One exposed phenylalanine gives this site its character. It sits on a helix of the target, AlpA family phage regulatory protein, with lysines close by, so a binder meets an aromatic surface framed by positive charge. The binder is a small helical protein of 82 residues. All structures here were modelled, and whether an edit helped, hurt or made no difference was also decided by computation, not by experiment.

Target sequence: MTHPTQDTPVIPFTDNTPHDTEPTSANSPAMQLPTTGMGRAKDILPFLPFSKTTLFEWSKDGRFPAGRKLSPTMTAWSYADVHEWLNSHTSTTSEI

Starting binder sequence: STADKIYREILKELEEAEAKAEANGISAEGAPPTEEEVKEAKEKLKELGLSDYQIDIIVEWRQESPGIAAPVLEKIIDKYKS

Computed backbone of the complex, before any changes:
Amino acid sequence: MTHPTQDTPVIPFTDNTPHDTEPTSANSPAMQLPTTGMGRAKDILPFLPFSKTTLFEWSKDGRFPAGRKLSPTMTAWSYADVHEWLNSHTSTTSEI
Amino acid sequence: STADKIYREILKELEEAEAKAEANGISAEGAPPTEEEVKEAKEKLKELGLSDYQIDIIVEWRQESPGIAAPVLEKIIDKYKS
């Protein structure tokens, strides 16, 4: 009869929730156009080469993606549509 | 046309007023217009001969920058109605 040992497994639990702040410039605003969601005129205009007046006119007449009325007093644009518009105007791709 | 001139004048004044407010650190935010205020402004602009297209553009301006747009519109509407 050799060596019946009852091993109690040690529970490897470490309470290791470090509260260290990562060295990230999270408070520095970067000019990044979001890829999903919607934004108002003030949210998209910094990425566009034209004025607020042009945004409203071109959205109405089809030269820019149309806005969507989220309420009777609020219009917003899809960020995906804004990206698509910018891509088509920053790529000189010939169409037949 | 006279309506096209009024339309361009409104837009020029709106753009100038927004630029001045930004230069002076004044917020363009404000209480959004009520539906009645929007309806009344549309009626007055239509009486001046503006098209539904032109009116829609001005309304979008007012909804985006209400603290700036309301006084500008009142001034220009009074100029051409009085």
């Amino acid at each position: 009869m050799t060596h019946p040992t009852q091993d109690t497994p040690v529970i490897p639990f470490t309470d290791n929730t470090p509260h260290d702040t990562e060295p990230t410039s999270a408070n520095s605003p970067a000019m990044q156009l979001p890829t999903t969601g919607m934004g108002r005129a003030k949210d998209i205009l910094p990425f566009l080469p034209f004025s607020k007046t042009t945004l409203f006119e071109w959205s109405k007449d089809g030269r820019f993606p149309a806005g969507r009325k989220l309420s009777p007093t609020m219009t917003a644009w899809s960020y995906a549509d804004v990206h698509e518009w910018l891509n088509s105007h920053t790529s000189t791709t010939s169409e037949i | 046309s006279t309506a096209d001139k009024i339309y361009r004048e409104i837009l020029k004044e709106l753009e100038e007023a927004e630029a001045k407010a930004e230069a002076n650190g004044i917020s363009a935010e404000g209480a959004p217009p009520t539906e009645e205020e929007v309806k009344e402004a549309k009626e007055k602009l239509k009486e001046l001969g503006l098209s539904d297209y032109q009116i829609d553009i001005i309304v979008e301006w007012r909804q985006e920058s209400p603290g700036i747009a309301a006084p500008v519109l009142e001034k220009i509407i009074d100029k051409y109605k009085s």

The phenylalanine is the target's Phe56. Around it lie the target's Lys52, Thr53, Glu57 and Lys60, with Arg40, Ala41 and Lys42 on one side and Pro72, Thr73 and Thr75 on another. The binder covered this patch mainly with helix 3, helped by helix 1. Each mutant below was built from the working design, at first the starting binder, and compared with it.

## Mutant 1: positions 11, 35, 60 and 64

Edited by Leu11→Lys/Glu35→Ile/Glu60→Met/Glu64→Ile, the binder was predicted to bind the target far less strongly, so the working design stayed. Before the edits, helix 1's Leu11 packed on the target's Thr53 and helix 2's Glu35 on Pro72. On helix 3, Glu60 touched Phe56 and hydrogen-bonded Thr75, while Glu64 packed on Ala41, Lys52 and Phe56 and hydrogen-bonded the backbone of Lys42. The mutant's modelled pose was too uncertain to read new contacts. Losing Glu64's negative charge beside lysines may have contributed.

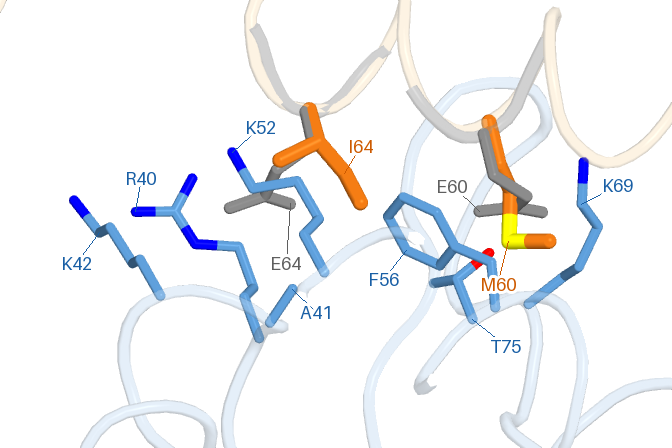
Glu64→Ile and Glu60→Met laid onto the earlier design's pose, old side chains gray and new ones orange, with the target's Lys52, Phe56 and Thr75 among the residues in blue. The close-ups each come from a single predicted structure, whose polar contacts are dashed; the description keeps to bonds found in a majority of the models.

## Mutant 2: positions 11, 15, 35 and 64

It was through Leu11→Phe/Glu15→Asp/Glu35→Tyr/Glu64→Asp that the binder was modified, and its predicted affinity for the target fell. The working design was kept. Phe11 still packed on the target's Thr53, and Asp64 formed a salt bridge with Lys52 while staying on Phe56. However, Asp15 lost Glu15's hydrogen bond to Thr53, perhaps because aspartate is shorter. Tyr35 made no lasting contact, and the binder's Trp61 also lost its hydrogen bond to Thr53.

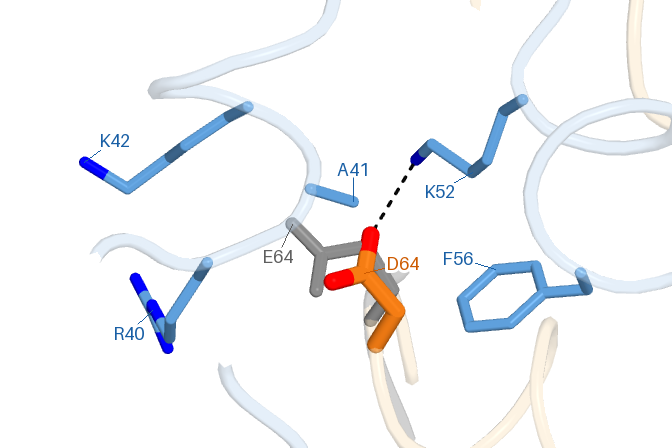
Glu64→Asp, with the target's Arg40, Lys42, Lys52 and Phe56 among the residues drawn.

## Mutant 3: positions 18, 29 and 64

Shown here was the binder carrying Glu18→Tyr/Glu29→Trp/Glu64→Ile, which was predicted to fall far short of the working design, leaving it in place. Glu18, on helix 1, had formed a salt bridge with the target's Lys52; Glu29, in a loop, had only a weak touch on Lys42. Glu64 had packed around Phe56. No replacement contact could be trusted in the model. Tyrosine carries no negative charge to pair with Lys52, a plausible part of the loss.

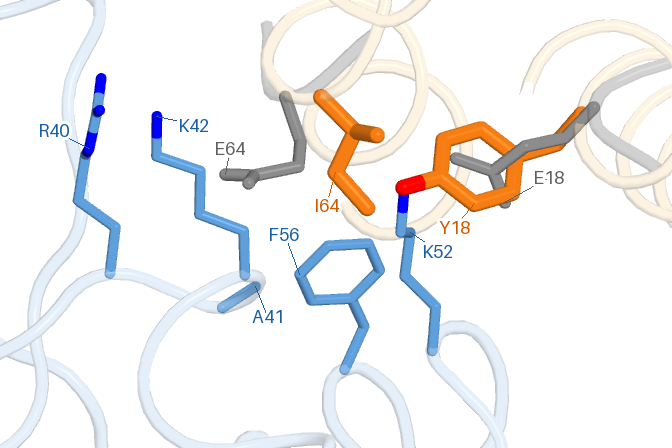
Glu64→Ile and Glu18→Tyr laid onto the earlier design's pose, near the target's Lys42, Lys52 and Phe56.

## Mutant 4: positions 53, 56, 57 and 60

Predicted affinity for the target after Tyr53→Ala/Asp56→Asn/Ile57→Val/Glu60→Arg: sharply reduced. The working design did not change. All four positions lie on helix 3. Tyr53 had packed on the target's Glu57 and Lys60 and hydrogen-bonded the backbone of Glu57; Asp56 had paired with Lys60; Ile57 had packed on Phe56 and Glu57; Glu60 had reached Phe56 and Thr75. The new arrangement was unreliable. Asparagine is uncharged, so the salt bridge to Lys60 was probably one casualty.

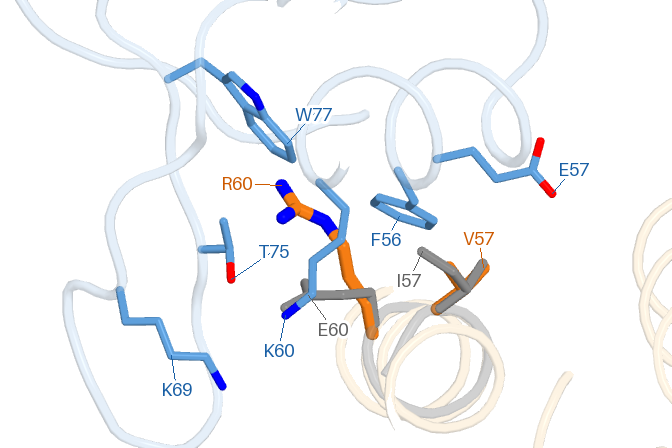
Glu60→Arg and Ile57→Val laid onto the earlier design's pose, with the target's Phe56, Glu57, Lys60 and Thr75 among those drawn.

## Mutant 5: positions 35 and 57

After Glu35→Ile/Ile57→Arg, the binder was expected to show a loss in affinity relative to the working design, which therefore stood. Ile35 no longer held the target's Pro72. Arg57 kept Phe56 but not Glu57, and the whole pose shifted: the binder's Asp56 left Lys60 for Thr73, and Tyr7 lost its hydrogen bond to Glu57. A charged arginine probably suited the aromatic surface less well than greasy isoleucine, though the paired edit prevents a firm assignment.

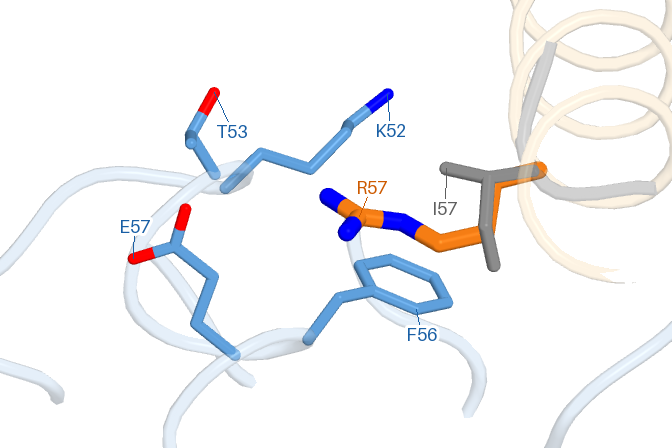
Ile57→Arg, with the old binder laid onto the new pose, beside the target's Lys52, Thr53, Phe56 and Glu57.

## Mutant 6: positions 15, 57, 63 and 65

Edited by Glu15→Gln/Ile57→Met/Gln63→Asn/Ser65→Tyr, the binder was predicted to bind the target far less strongly; the working design remained. Glu15 had hydrogen-bonded the target's Thr53, and Ile57 had packed on Phe56 and Glu57. Gln63, near the end of helix 3, had hydrogen-bonded the backbone of Pro72 and packed on Thr73; loop residue Ser65 had hydrogen-bonded Lys52. None of the replacements had a dependable modelled position. Asparagine's shorter reach at 63 may have mattered, but four edits changed together.

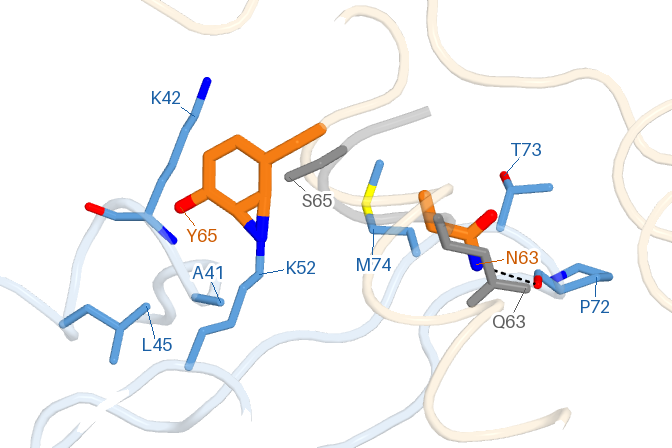
Gln63→Asn and Ser65→Tyr, with the target's Lys52, Pro72 and Thr73 among the residues drawn.

## Mutant 7: positions 11, 60 and 64

It was through Leu11→Phe/Glu60→Arg/Glu64→Leu that the binder was modified, and its predicted affinity for the target fell steeply. The working design carried on unchanged. Leu11's packing on the target's Thr53, Glu60's contacts with Phe56 and Thr75, and Glu64's hold on Ala41, Lys42, Lys52 and Phe56 could not be traced in the uncertain new model. Arg60 brought positive charge to a surface already rich in lysine, a likely source of repulsion.

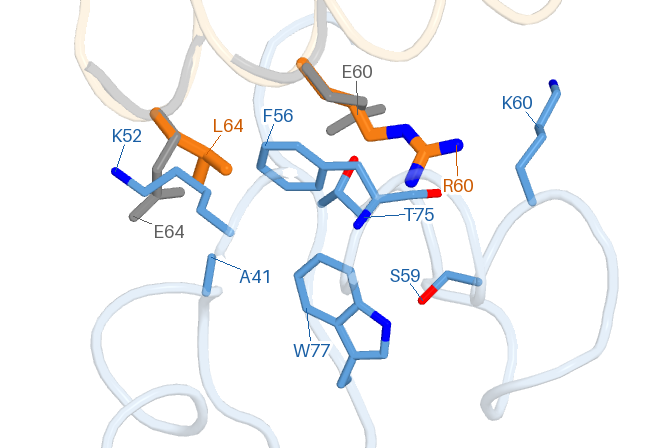
Glu64→Leu and Glu60→Arg laid onto the earlier design's pose, near the target's Lys52, Phe56, Lys60 and Thr75.

## Mutant 8: positions 36, 38, 64 and 68

Shown here was the binder carrying Glu36→Ala/Val38→Ile/Glu64→Asp/Ile68→Val, which was predicted to outperform the working design and so replaced it. Positions 36 and 38 on helix 2, and 68 on helix 4, had no steady target contact before or after. Asp64 gave up Ala41 and the backbone of Lys42, but gained a salt bridge with the target's Lys52; its own backbone hydrogen-bonded Arg40. The binder's Gln63 also gained a hydrogen bond to Lys69. The charge pairing with Lys52 may have helped, but Glu64→Asp had also appeared in the weaker mutant 2, so the gain cannot be credited to it alone.

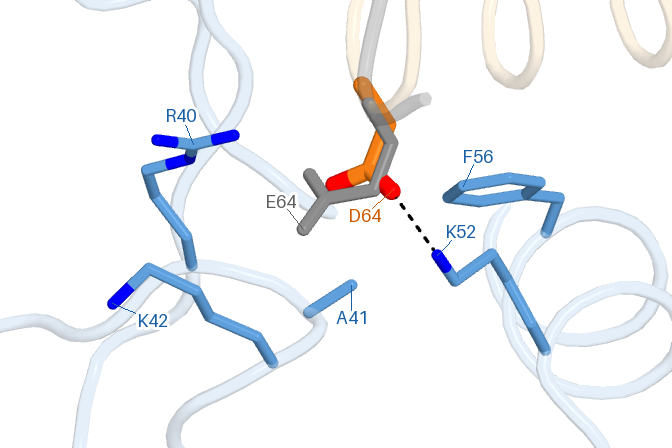
Glu64→Asp, with the target's Arg40, Ala41, Lys42, Lys52 and Phe56.

## Mutant 9: positions 7, 15, 29 and 63

Predicted affinity for the target after Tyr7→Phe/Glu15→Met/Glu29→Asn/Gln63→Asn: sharply reduced. Mutant 8 remained the working design. On helix 1, Phe7 kept only a faint touch on the target's Glu57, and Met15 lost the hydrogen bond to Thr53. Asn29 lost the salt bridge that Glu29 had made with Arg40, and Asn63 kept Thr73 but lost its hydrogen bonds to Lys69 and the backbone of Pro72. Phenylalanine lacks tyrosine's hydroxyl, which probably explains the lost bond at position 7.

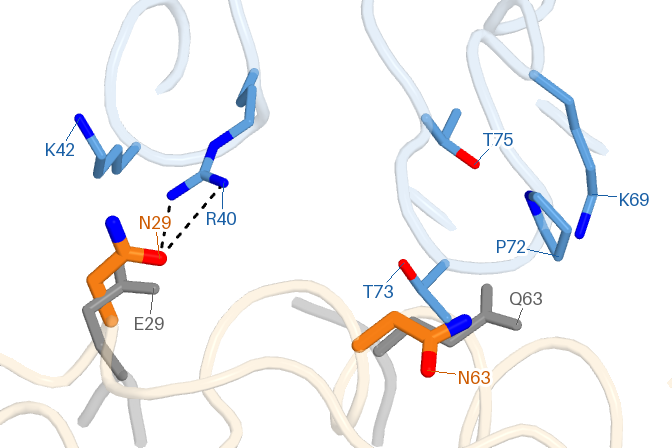
Gln63→Asn and Glu29→Asn, with the target's Arg40, Lys69, Pro72 and Thr73 among the residues drawn.

## Mutant 10: positions 30, 53, 61 and 63

After Gly30→Asn/Tyr53→Lys/Trp61→Pro/Gln63→Ser, the binder was expected to show a large loss in affinity relative to the working design, which was retained. Loop position 30 touched nothing either way. Lys53 gave up the target's Glu57 and Lys60 for a marginal touch on Asp61. Pro61 still packed on Lys52 and Phe56 but lost Trp61's hydrogen bond to Thr53, presumably because proline's side chain cannot hydrogen-bond. Ser63 kept only Thr73. A new salt bridge from the binder's Glu60 to Lys60 did not rescue the prediction.

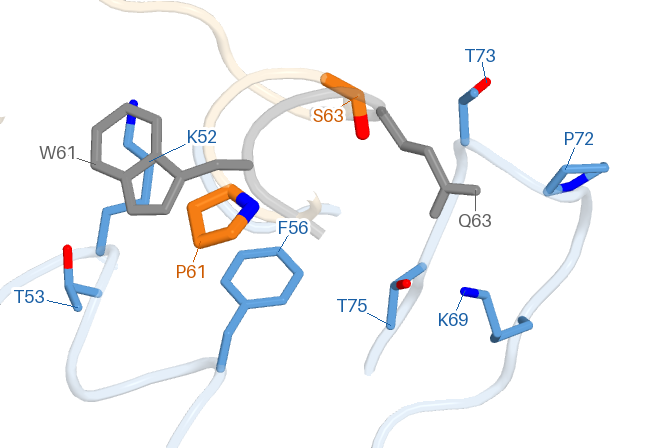
Trp61→Pro and Gln63→Ser, with the target's Lys52, Thr53, Phe56 and Thr73 among those drawn.

## Mutant 11: positions 39, 41 and 60

Edited by Lys39→Ala/Ala41→Leu/Glu60→Met, the binder was predicted to bind the target more strongly, and it became the working design. Positions 39 and 41, on helix 2, made no steady target contact before or after. Met60 gave up Glu60's salt bridge with the target's Lys69 and hydrogen bond to Thr75, yet kept packing on Phe56. Nonpolar methionine plausibly suits that aromatic ring, though the same edit had been part of the failed mutant 1. The binder's Pro32 and Pro33 also came to rest on Thr73.

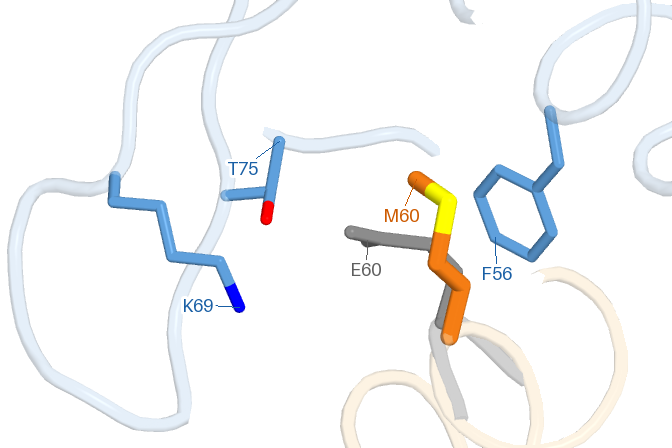
Glu60→Met, with the target's Phe56, Lys69 and Thr75.

## Mutant 12: positions 29, 53, 56 and 64

It was through Glu29→Lys/Tyr53→Arg/Asp56→Glu/Asp64→Glu that the binder was modified, and its predicted affinity for the target fell steeply. Mutant 11 remained the working design. Lys29 lost the salt bridge with the target's Arg40, as expected when like charges meet. Arg53 barely reached Glu57 and lost Lys60. Glu56 kept both its packing and its salt bridge with Lys60, while Glu64 switched its salt bridge from Lys52 to Arg40. The binder's Pro32 and Pro33 slipped off Thr73.

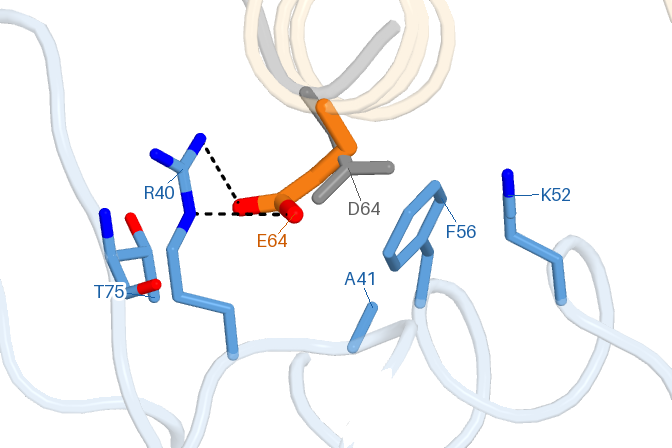
Asp64→Glu, with the target's Arg40, Ala41, Lys52 and Phe56 among the residues drawn.

## Mutant 13: positions 33, 57 and 60

Shown here was the binder carrying Pro33→His/Ile57→Phe/Met60→Trp, which was predicted to fall far short of the working design, so nothing was carried forward. Loop residue Pro33 had packed on the target's Thr73, Ile57 on Phe56 and Glu57, and Met60 on Phe56. The model gave no reliable view of their replacements. Phenylalanine and tryptophan are bulkier than the side chains they replaced and may have crowded the site.

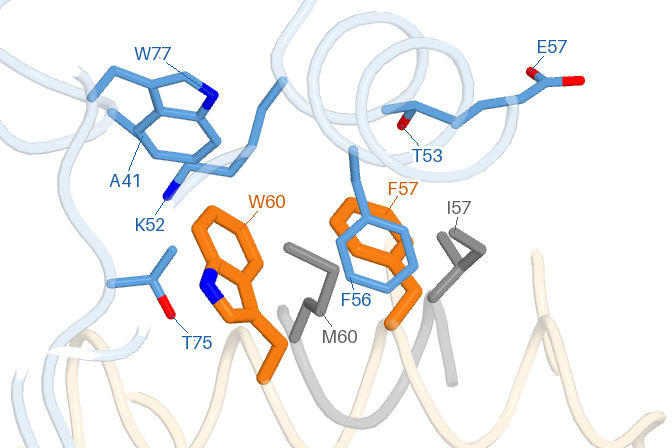
Met60→Trp and Ile57→Phe, with the target's Lys52, Phe56, Glu57 and Thr75 among the residues drawn.

## Mutant 14: positions 57 and 61

Predicted affinity for the target after Ile57→Arg/Trp61→Phe: sharply reduced. The working design held its place. Ile57 had packed on the target's Phe56 and Glu57; Trp61 had packed on Lys52 and Phe56 and hydrogen-bonded Thr53. The new pose was too doubtful to interpret. Phenylalanine is aromatic but cannot supply a side-chain hydrogen bond, so Thr53 probably lost its partner. Which edit cost more remains unknown.

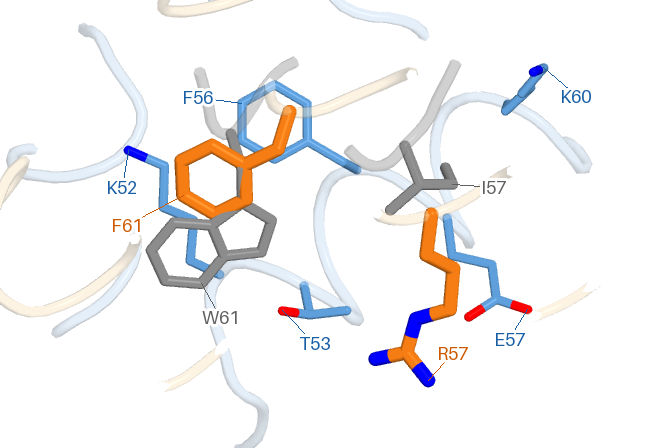
Ile57→Arg and Trp61→Phe, with the target's Lys52, Thr53, Phe56, Glu57 and Lys60.

## Mutant 15: positions 67 and 76

After Gly67→Ala/Ile76→Val, the binder was expected to show a gain in affinity over the working design, and it took over that role. Both positions lie on helix 4, and neither touched the target before or after, so the contacts do not explain the gain. Alanine generally favors helix more than glycine does, which may have steadied the binder itself.

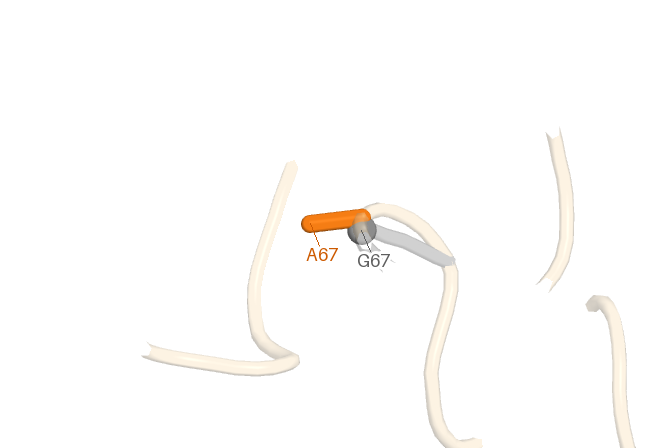
Gly67→Ala, with no target residue close enough to be drawn.

## Mutant 16: positions 53, 61, 63 and 64

Edited by Tyr53→Glu/Trp61→Phe/Gln63→Arg/Asp64→Ala, the binder was predicted to bind the target far less strongly, and mutant 15 was kept. The edits replaced Tyr53's packing on the target's Glu57 and Lys60, Trp61's hold on Lys52, Thr53 and Phe56, Gln63's contacts with Pro72 and Thr73, and Asp64's salt bridge with Lys52. No trustworthy new contacts emerged. Alanine has no charge to offer Lys52, one probable weakness among several.

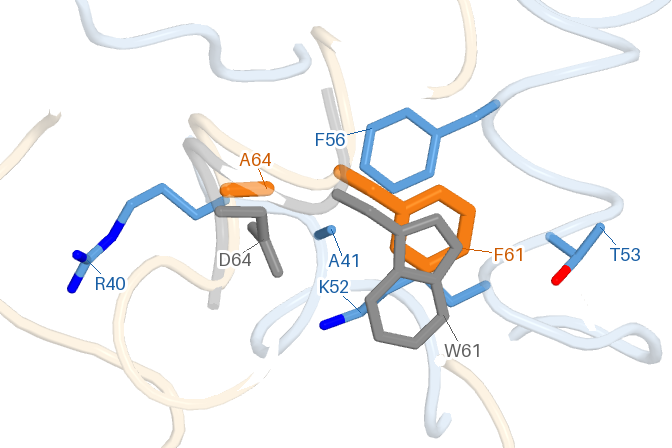
Trp61→Phe and Asp64→Ala, with the target's Arg40, Lys52, Thr53 and Phe56 among the residues drawn.

## The best design and its lessons

Mutant 15 was the overall best, predicted to bind far more strongly than the starting binder.

Final binder sequence: STADKIYREILKELEEAEAKAEANGISAEGAPPTEAEIAELKEKLKELGLSDYQIDIIVMWRQDSPAVAAPVLEKVIDKYKS

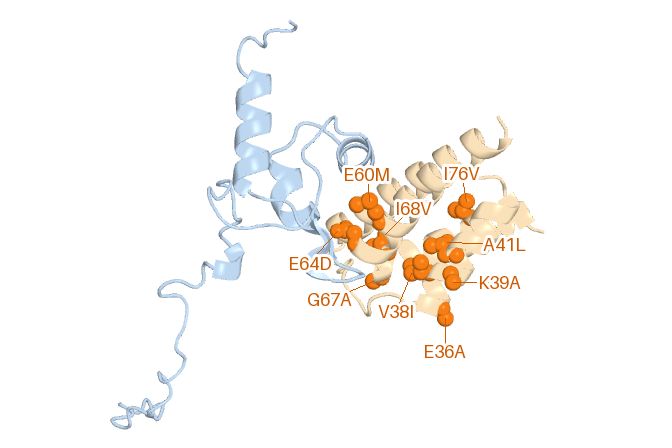
The whole final complex, target pale blue and binder pale orange, with side chains that differ from the start shown as orange spheres.

The predictions favor a helix 3 that covers the target's Phe56 with mostly nonpolar side chains and meets the surrounding lysines with acids. Ile57, Met60 and Trp61 supply the packing, and Trp61 adds a hydrogen bond to Thr53. At 57, valine, methionine, phenylalanine and arginine all appeared only in weaker mutants. At 60, methionine featured in one failure and one gain, while arginine and tryptophan featured only in failures.

Acids are favored at 18, 56 and 64, facing the target's Lys52 and Lys60, and at 29, facing Arg40. Position 64 seems particular: aspartate belongs to the best design but also to one weaker mutant, and isoleucine, leucine and alanine never accompanied a gain. Returning to glutamate there also coincided with a loss, so charge alone may not be enough.

Tyr53 is best left aromatic, since alanine, lysine, arginine and glutamate all came with large losses. Gln63 is favored for reaching Pro72 and Thr73; on helix 1, Tyr7, Leu11 and Glu15 are favored for holding Glu57 and Thr53. What the predictions advise against is added positive charge near the lysines and lost polar partners. Most edits were tested in groups, so these remain tendencies rather than proven single effects. The gains also included edits away from the target, a reminder that the binder's own framework may matter.